# Editing a minibinder against precorrin-2 dehydrogenase

The target was precorrin-2 dehydrogenase from Thermanaerovibrio.

Target sequence: MSFGPMVALRRDEPILVVGGGPVGYRKTCSLLDGGASVTLVSLEFCPELRELIGKDIVTAEERGVQRGDFERFRFAVLALPPEATLEALRMREGTRCLVCCCSLPDMGDFALAAQWSHGNFRVGISSGGTDPAGAAKLKGLIRAFLEGKRLRR

Starting binder: MKYLLIVEHYRFPDGKEFYFLLLGKEEDREEGMEIANDVKEFLEKRGVKLLQITIISSDNLVVIN

A model of the two together, with the target as the first chain:
Amino acid sequence: MSFGPMVALRRDEPILVVGGGPVGYRKTCSLLDGGASVTLVSLEFCPELRELIGKDIVTAEERGVQRGDFERFRFAVLALPPEATLEALRMREGTRCLVCCCSLPDMGDFALAAQWSHGNFRVGISSGGTDPAGAAKLKGLIRAFLEGKRLRR
Amino acid sequence: MKYLLIVEHYRFPDGKEFYFLLLGKEEDREEGMEIANDVKEFLEKRGVKLLQITIISSDNLVVIN
């Protein structure tokens, strides 16, 4: 495979994020950078996420995930430990919801690229899952290059 | 509506590989190709090798690949 899957999301696409820990926070920030609308579902939220919730930057429901959530959303990010990810996958069966599994990437339907918007385009950098930190660093480099070139036009 | 996806697959001098992905509307193809070429030139000047370019035009949102 020449690259891992990337979900191309329309601006303001509503995305479910399940899991309120540090992984959920990082994925939420990445999705917000890409222009998505984020709804969080988790029993608990880390301080960084509570800050975003308090500023109305994201919507949150403080509860366990339910099958109805997978019926409402076309895309979900499961920021859960492996055992909880497998349970969520069973709950999602038979719905149209496509999932990204942060702890079990091979079990998901898609992976998130490091993404941002540039003009009318959504731009992404992917390592195919092999070097997420490197992908994020390259995102910064290319984003700065494109912004610098745009300013000179 | 038709969507345009341009993918550039790169190998860096240290052997690491990355994909640059550009999603837009088909009506913006010329601008998309310009952006992709600018990124290619930027990376090639830094010793990065372009291995493959893929261009996909589709009526569908790119939901799964």
């Amino acid at each position: 495979m020449s690259f891992g899957p990337m979900v191309a999301l329309r601006r303001d696409e509503p995305i479910l994020v399940v899991g309120g820990g540090p992984v959920g926070y990082r994925k939420t920030c990445s999705l917000l950078d890409g222009g998505a609308s984020v709804t969080l579902v988790s029993l608990e939220f880390c301080p960084e996420l509570r800050e975003l919730i308090g500023k109305d930057i994201v919507t949150a429901e403080e509860r366990g995930v339910q099958r109805g959530d997978f019926e409402r959303f076309r895309f979900a990010v499961l920021a859960l430990p492996p055992e909880a990810t497998l349970e969520a996958l069973r709950m999602r069966e038979g719905t149209r919801c496509l999932v990204c599994c942060c702890s079990l990437p091979d079990m998901g339907d898609f992976a998130l690229a490091a993404q941002w918007s540039h003009g009318n385009f959504r731009v992404g950098i992917s390592s195919g899952g092999t070097d997420p930190a490197g992908a994020a660093k390259l995102k910064g480099l290319i984003r700065a290059f494109l912004e610098g070139k745009r300013l000179r036009r | 509506m038709k969507y345009l996806l341009i993918v550039e697959h790169y190998r860096f001098p240290d052997g690491k590989e990355f994909y640059f992905l550009l999603l837009g509307k088909e009506e913006d193809r010329e601008e998309g190709m310009e952006i992709a070429n600018d990124v290619k030139e930027f990376l090639e000047k830094r010793g990065v090798k372009l291995l493959q370019i893929t261009i996909i035009s589709s009526d569908n949102l790119v939901v799964i690949n």

All structures and binding effects described here were predicted by computation, and none was measured.

## Step 1: Val63 to Phe

With Val63 changed to Phe, the complex was predicted to be about as stable as before. This side chain, on the binder's last strand, left target Phe75 for Val7, and binder Ile64 gained a backbone hydrogen bond to target Met6. The ring seemed merely to trade one hydrophobic partner for another, and the starting design remained the incumbent.

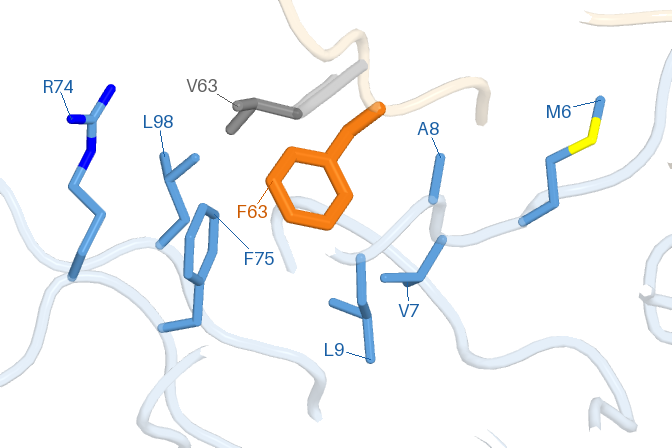
Val63 to Phe near target Val7 and Phe75, with the old side chain gray, the new one orange and target residues blue. Only one of the repeated predictions is pictured each time, with dashes for its possible hydrogen bonds; some don't hold up in repeat predictions, and the text doesn't count them.

## Step 2: Phe18 to Val, Tyr19 to Pro, Leu21 to Ile

When it came to Phe18 to Val, Tyr19 to Pro and Leu21 to Ile, predicted binding got far worse. All three lay on the binder's second strand, which paired with a target strand. Phe18 had covered target Ser127, Gly134, Ala135 and Leu138, whereas Val reached only Ile125. Pro19, lacking an amide hydrogen, lost the backbone bond to target Ser126, along with contact to Phe3. Ile21 kept its bond to target Gly124 but shed its packing, and the pose shifted. Disrupted pairing and lost bulk probably both contributed.

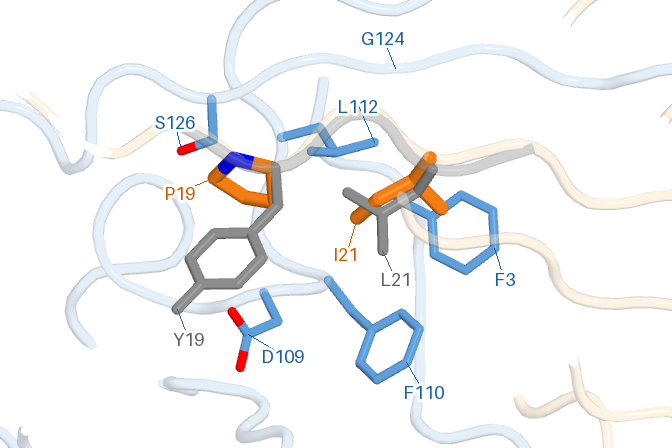
Leu21 to Ile and Tyr19 to Pro near target Phe3, Gly124 and Ser126, with the old binder laid onto the new pose.

## Step 3: Val62 to Met

Computed binding strength for the Val62 to Met variant seemed level with the incumbent's. Val62 had made a backbone hydrogen bond to target Ala8, while Met lay against Arg10 instead. The exchange offered no evident advantage and was not kept.

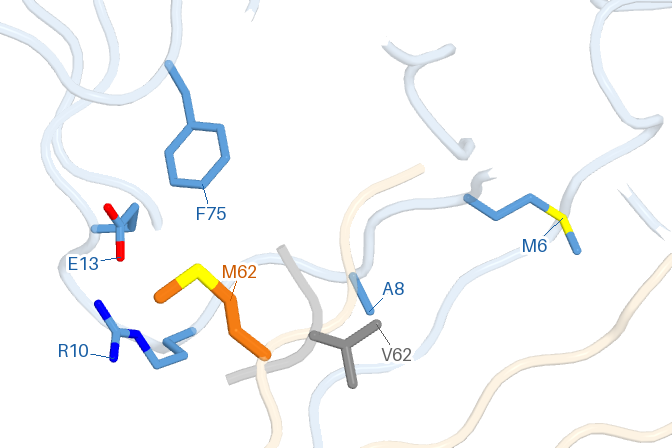
Val62 to Met beside target Ala8 and Arg10.

## Step 4: Phe18 to Met, Leu61 to Glu, Val62 to Pro

The variant combining Phe18 to Met, Leu61 to Glu and Val62 to Pro was essentially unchanged in predicted binding. Met18 retained the ring's partners and added target Asp131, suggesting that a long, flexible side chain could fill that site. Where Leu61 had only grazed target Arg10, Glu packed against it, bonded to the Arg11 backbone and formed a salt bridge with Arg122. Pro62 lost the bond to target Ala8, so gains and losses may have cancelled.

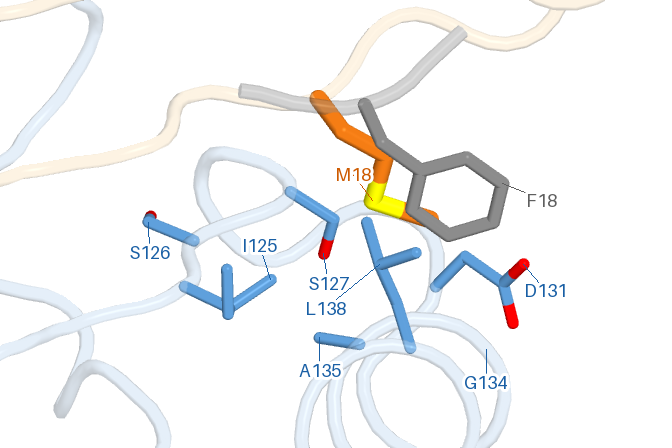
Phe18 to Met among target Ser127, Asp131, Gly134, Ala135 and Leu138.

## Step 5: Phe12 to Tyr, Glu31 to Asp, Phe42 to Ile

In the variant with Phe12 to Tyr, Glu31 to Asp and Phe42 to Ile, the binder's modelled hold was weaker. Tyr12 largely withdrew from target Leu138, Asp31 stayed on Phe121, and Ile42, on the binder's helix, kept Phe145 but lost Leu141. Binder Phe18 also came away from target Ser127, Gly134 and Ala135. Thinner coverage of the target helix was a plausible cause, though no single edit could be blamed.

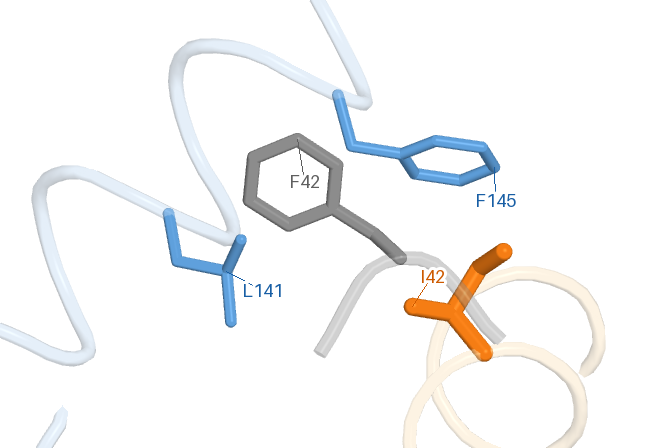
Phe42 to Ile opposite target Leu141 and Phe145.

## Step 6: Asp28 to His

Once the binder acquired Asp28 to His, the modelled complex was about as stable as before. This loop residue kept target Phe121 and added Asn120, whose backbone also bonded to binder Glu31. Binder Leu4 gained contact with target Phe121 as Ile35 lost it, so the packing looked redistributed rather than improved.

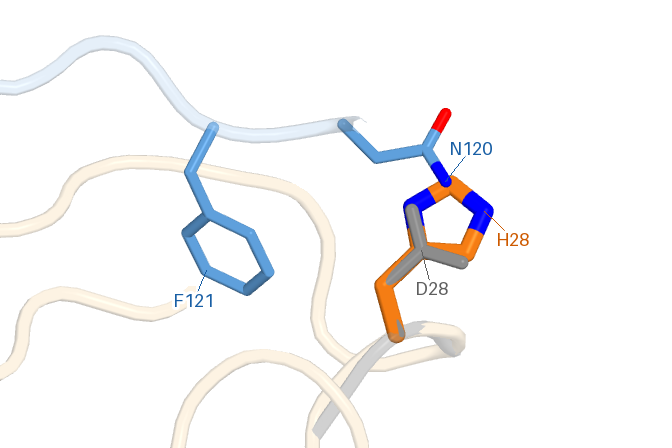
Asp28 to His beside target Asn120 and Phe121, with the old binder laid onto the new pose.

## Step 7: Phe12 to Val, Asp28 to Phe, Val39 to Ile

As for Phe12 to Val, Asp28 to Phe and Val39 to Ile, computed binding got worse. Val12 no longer reached target Leu138. Phe28 added target Asn120, much as His had, and Ile39 met the same Ile142 and Leu146 as Val. The binder's second strand lost packing against target Phe121, Val123 and Gly124. Both variants that loosened position 12 from target Leu138 had now suffered, hinting that Phe mattered there without isolating it.

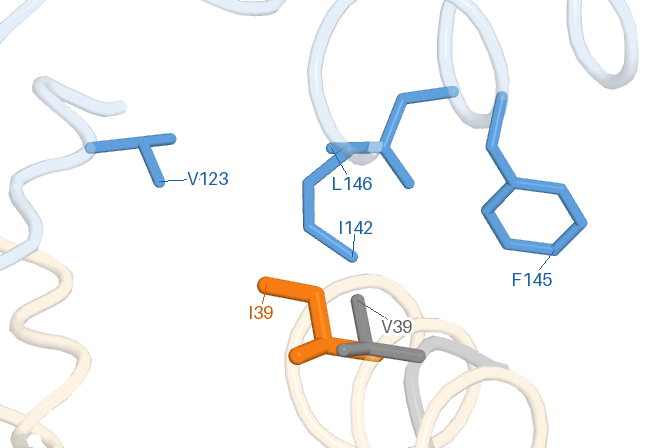
Val39 to Ile among target Val123, Ile142, Phe145 and Leu146.

## Step 8: Lys16 to His, Tyr19 to Leu, Gly32 to Tyr

Predicted binding strength with Lys16 to His, Tyr19 to Leu and Gly32 to Tyr fell below the incumbent's. Leu19 preserved the backbone bond to target Ser126 and the Phe3 contact while adding Met6, and Tyr32 reached Phe121, which Gly had scarcely met. His16, shorter than Lys and usually neutral, still touched target Asp131 but lost the salt bridge. That was the most visible cost, although the other edits could have contributed.

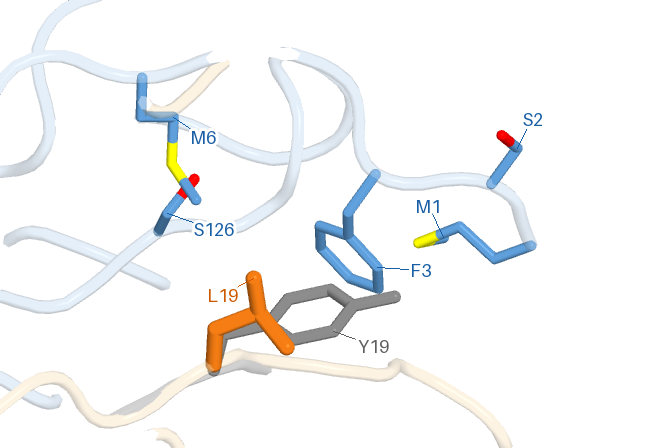
Tyr19 to Leu near target Phe3, Met6 and Ser126.

## Step 9: Gly32 to Ala

In binding terms, the Gly32 to Ala variant was predicted to be unchanged. The new methyl group turned a glancing contact with target Phe121 into proper packing, and Ala generally suits a helix. With several binder residues already around that ring, it perhaps had little to add. The starting design still stood.

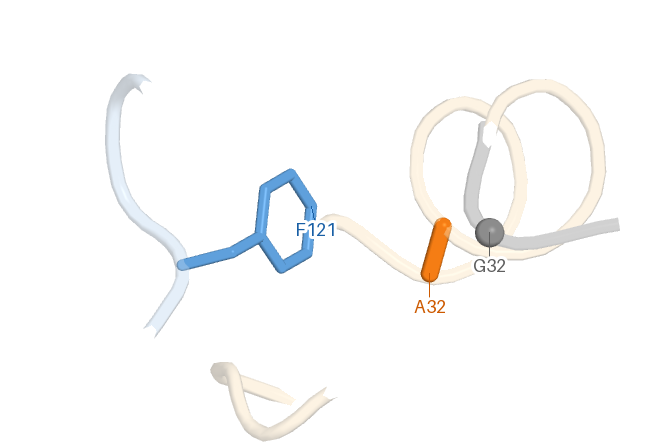
Gly32 to Ala beside target Phe121.

## Step 10: Leu22 to Met, Asp28 to Met, Val63 to Met

With Leu22, Asp28 and Val63 each changed to Met, the binder's computed hold stayed about the same. Met22 and Met28 kept target Phe121 and added Val123 and Asn120, respectively, while Met63 exchanged Phe75 for Val7 and Arg122. Against that, binder Leu21 lost packing on target Gly124, and binder Ile35 left target Phe121. Longer side chains again seemed only to shuffle contacts.

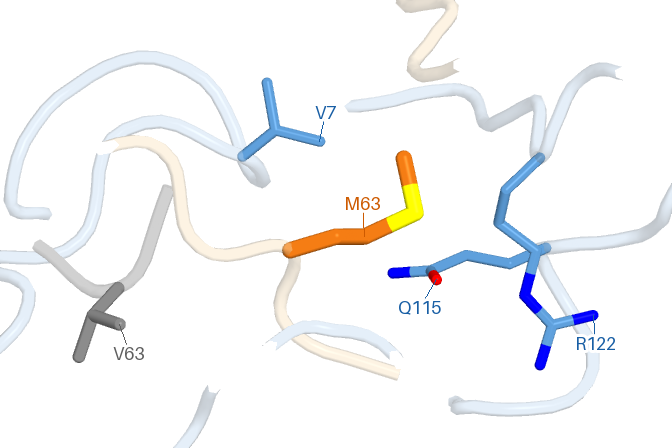
Val63 to Met near target Val7, Gln115 and Arg122, with the old binder laid onto the new pose.

## Step 11: Gly24 to Leu, Glu34 to Tyr, Asn65 to Leu

Given Gly24 to Leu, Glu34 to Tyr and Asn65 to Leu, the complex was predicted to be more stable. The largest change was at the binder's C-terminus. Asn65 had rested on target Pro5, but Leu settled among Met6, Val7, Ala8, Ile15, Phe75 and Phe110, with backbone hydrogen bonds to Met6 and Ala113. Such a hydrophobic pocket should suit Leu much better than a polar amide.

Leu24 packed against target Phe121, which Gly had only skirted, whereas Tyr34 gave up the salt bridge to Arg153 and found no lasting partner. Filling the pocket was the likeliest source of the gain, but the edits were never separated. All three were carried into the new incumbent.

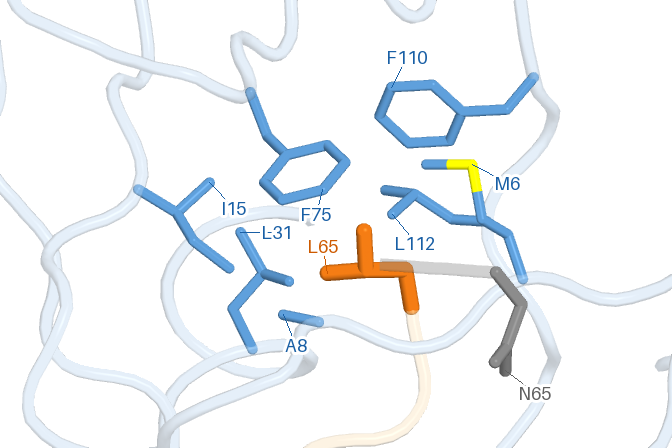
Asn65 to Leu among target Met6, Ala8, Ile15, Phe75 and Phe110, with the old binder laid onto the new pose.

## Step 12: Leu61 to Arg

Turning to Leu61 to Arg, predicted binding got better. In the incumbent, this loop residue lay against target Arg11 and made backbone hydrogen bonds with Arg10 and Arg11. Arg kept the packing and the Arg10 bond, lost the other, and brought a positive charge close to target Arg11. Binder Val62 gained contact with target Val7, but the contacts did not really explain the improvement. The edit joined the incumbent.

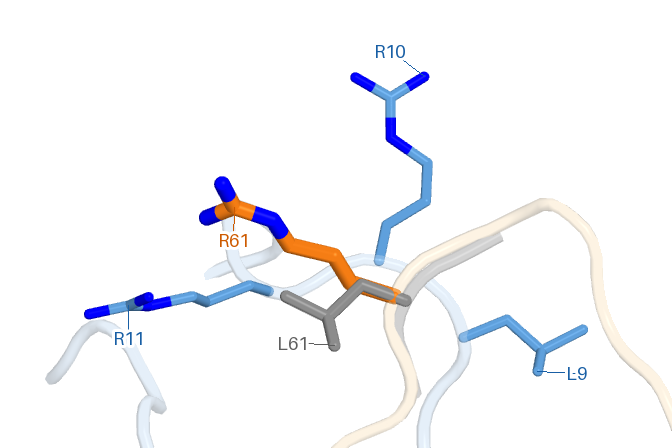
Leu61 to Arg beside target Leu9, Arg10 and Arg11.

## Step 13: Phe42 to Trp, Arg61 to Gln, Ile64 to Tyr

Modelled binding strength with Phe42 to Trp, Arg61 to Gln and Ile64 to Tyr was far below the incumbent's. Trp42 kept target Leu141 and Phe145. Gln61, however, left target Arg10 and Arg11 and only brushed Ala8. Ile64 had packed against target Gln115 and Arg122, with a backbone hydrogen bond to Gln115, whereas Tyr met only Met6. Binder Leu5 also lost target Val7. A dislodged C-terminal segment seemed the most likely explanation.

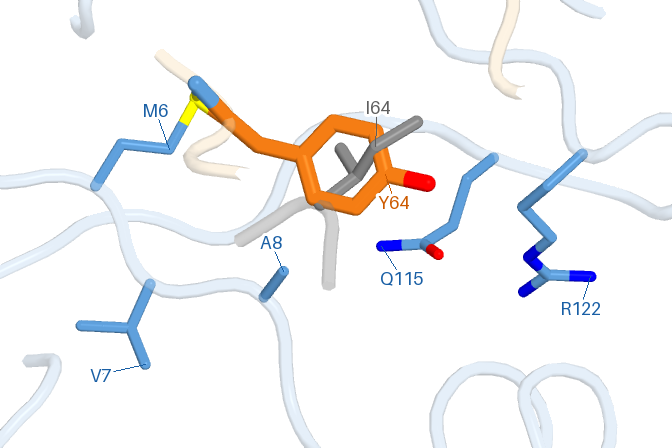
Ile64 to Tyr near target Met6, Gln115 and Arg122, with the old binder laid onto the new pose.

## Step 14: Phe42 to Tyr

For the Phe42 to Tyr variant, computed binding was about unchanged. The ring stayed on target Phe145 but left Leu141, so losing that contact was unlikely to explain step 5 by itself. Binder Arg61 lost its bond to target Arg10, and binder Val62 its contact with target Val7, also without apparent cost. The incumbent kept Phe.

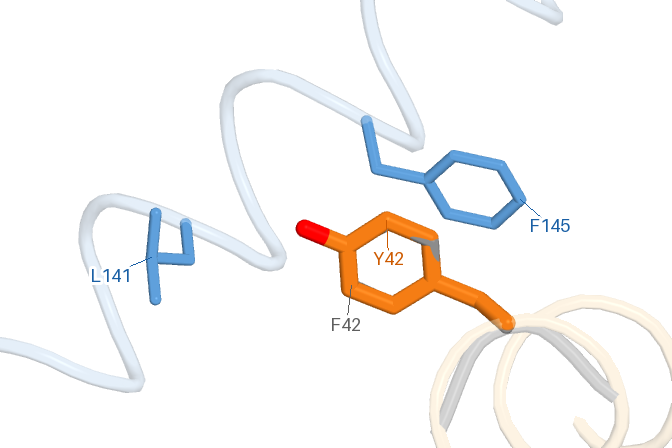
Phe42 to Tyr opposite target Leu141 and Phe145.

## Step 15: Val62 to Tyr

In the Val62 to Tyr variant, the binder's predicted hold was far weaker. Val had sat against target Val7, while the much larger Tyr lay on Leu9 and Phe75. Binder Leu5 lost target Val7, and the bond from binder Arg61 to target Arg10 disappeared. Met and Pro had been tolerated here before step 11, so the position may have become more selective once the C-terminus occupied the pocket.

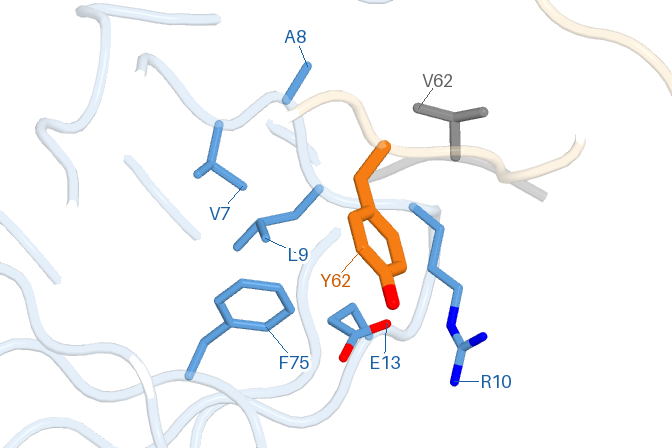
Val62 to Tyr among target Val7, Leu9, Arg10 and Phe75.

## Step 16: Leu24 to Phe

After Leu24 to Phe, the complex was expected to be about as stable as before. Both side chains packed against target Phe121, and the ring found no further partner. Either hydrophobic residue apparently sufficed, and Leu stayed.

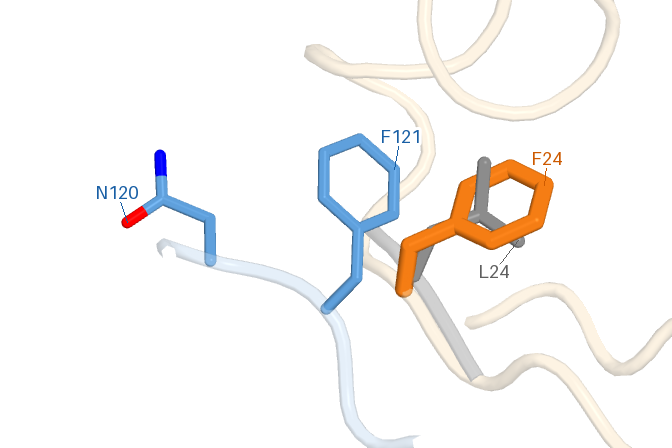
Leu24 to Phe beside target Asn120 and Phe121.

## Step 17: Asp28 to Val, Ile35 to Leu, Asn60 to Leu

With Asp28 to Val, Ile35 to Leu and Asn60 to Leu, modelled binding got worse. Val28 stayed on target Phe121, and Leu35 kept Phe121 and Leu146, but Leu60 mostly lost the contact Asn had made with Arg10. Binder Val39 also slipped off target Leu146, and binder Leu65 off target Ile15. These losses suggested a looser fit in both the helix and the tail, with no clear culprit.

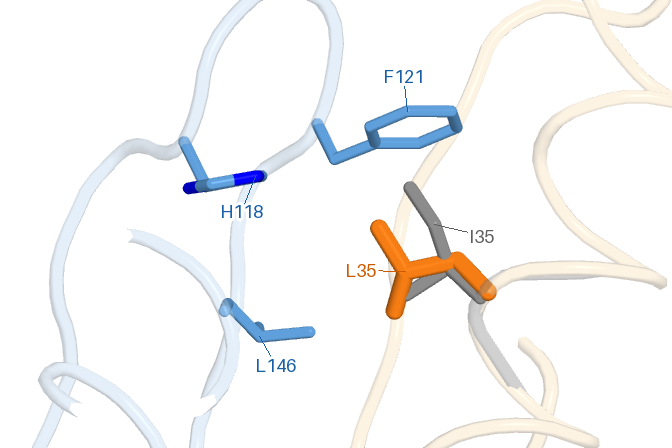
Ile35 to Leu near target His118, Phe121 and Leu146.

## Step 18: Leu23 to Gln, Leu43 to Phe, Leu65 to Phe

Binding strength for Leu23 to Gln, Leu43 to Phe and Leu65 to Phe together was computed to be lower than the incumbent's. Gln23 kept its backbone bond to target Arg122 but lost the packing. Phe65 retained the pocket contacts and added target Leu112. Phe43 pressed against target Leu138 and Ile142, which Leu had hardly reached, while binder Phe20 lost target Ile142. The added bulk may have displaced useful packing, though the polar Gln could also have been responsible.

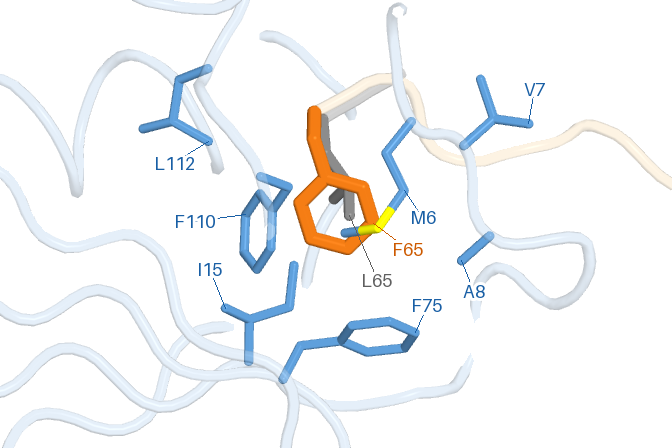
Leu65 to Phe among target Met6, Ile15, Phe75, Phe110 and Leu112.

## Step 19: Gly32 to Ala, Phe42 to Leu, Val62 to Glu

The variant carrying Gly32 to Ala, Phe42 to Leu and Val62 to Glu was severely impaired in predicted binding. Ala32 touched target Phe121 and Leu42 kept Phe145 without Leu141, echoing changes tolerated in steps 9 and 14. Suspicion therefore fell on Glu62, which left the hydrophobic target Val7 for Arg10 without forming a salt bridge. Binder Leu5 lost target Val7, as in the large declines of steps 13 and 15.

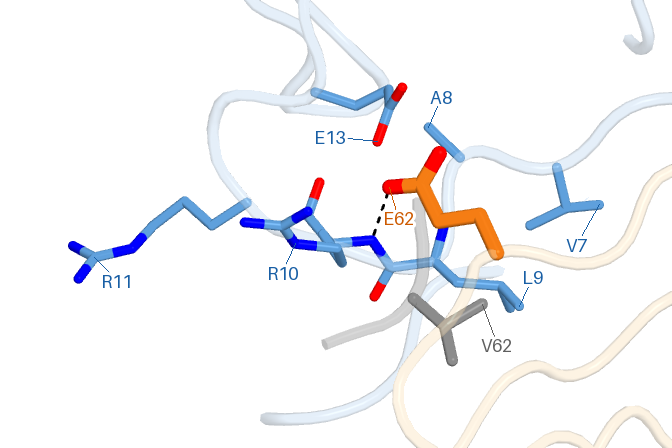
Val62 to Glu near target Val7, Arg10 and Arg11.

## The final design

The best design was the incumbent from step 12, carrying Gly24 to Leu, Glu34 to Tyr, Leu61 to Arg and Asn65 to Leu. It was predicted to bind far better than the starting design, and its interface was modelled with confidence.

Final binder: MKYLLIVEHYRFPDGKEFYFLLLLKEEDREEGMYIANDVKEFLEKRGVKLLQITIISSDNRVVIL

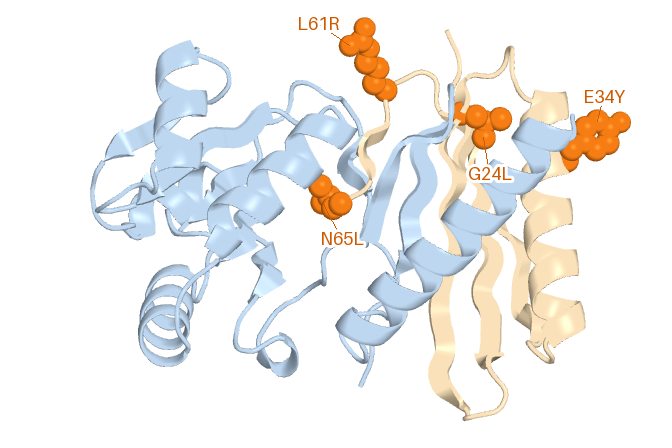
The whole final complex, with the target pale blue, the binder pale orange and side chains that differ from the start as orange spheres.

## What this target wants from a binder

The predictions favored a binder strand paired through residues 19, 21 and 23 with target Ser126, Gly124 and Arg122, and flanked by hydrophobic side chains. Binder Phe12 and a large residue at 18 covered target Leu138, while Phe20, Ile35, Val39 and an aromatic at 42 met the target helix from Leu141 to Leu146. Binder Lys16 and Asp38 supplied charges complementary to target Asp131 and Lys149. Around target Phe121, Leu or Phe served at binder position 24, and further packing brought no predicted gain.

At the C-terminus, the models favored Leu65 in the pocket lined by target Ile15, Phe75 and Phe110, Ile64 against target Gln115 and Arg122, and a compact Val62 on target Val7. They preferred Arg to Leu at 61, for reasons that remained unclear. The firmest warning was against Tyr at 62 once the pocket was filled. Combined edits also argued, less directly, against Glu at 62, Tyr at 64, Pro within the paired second strand, small side chains at 12 or 18, and loss of the charge at 16.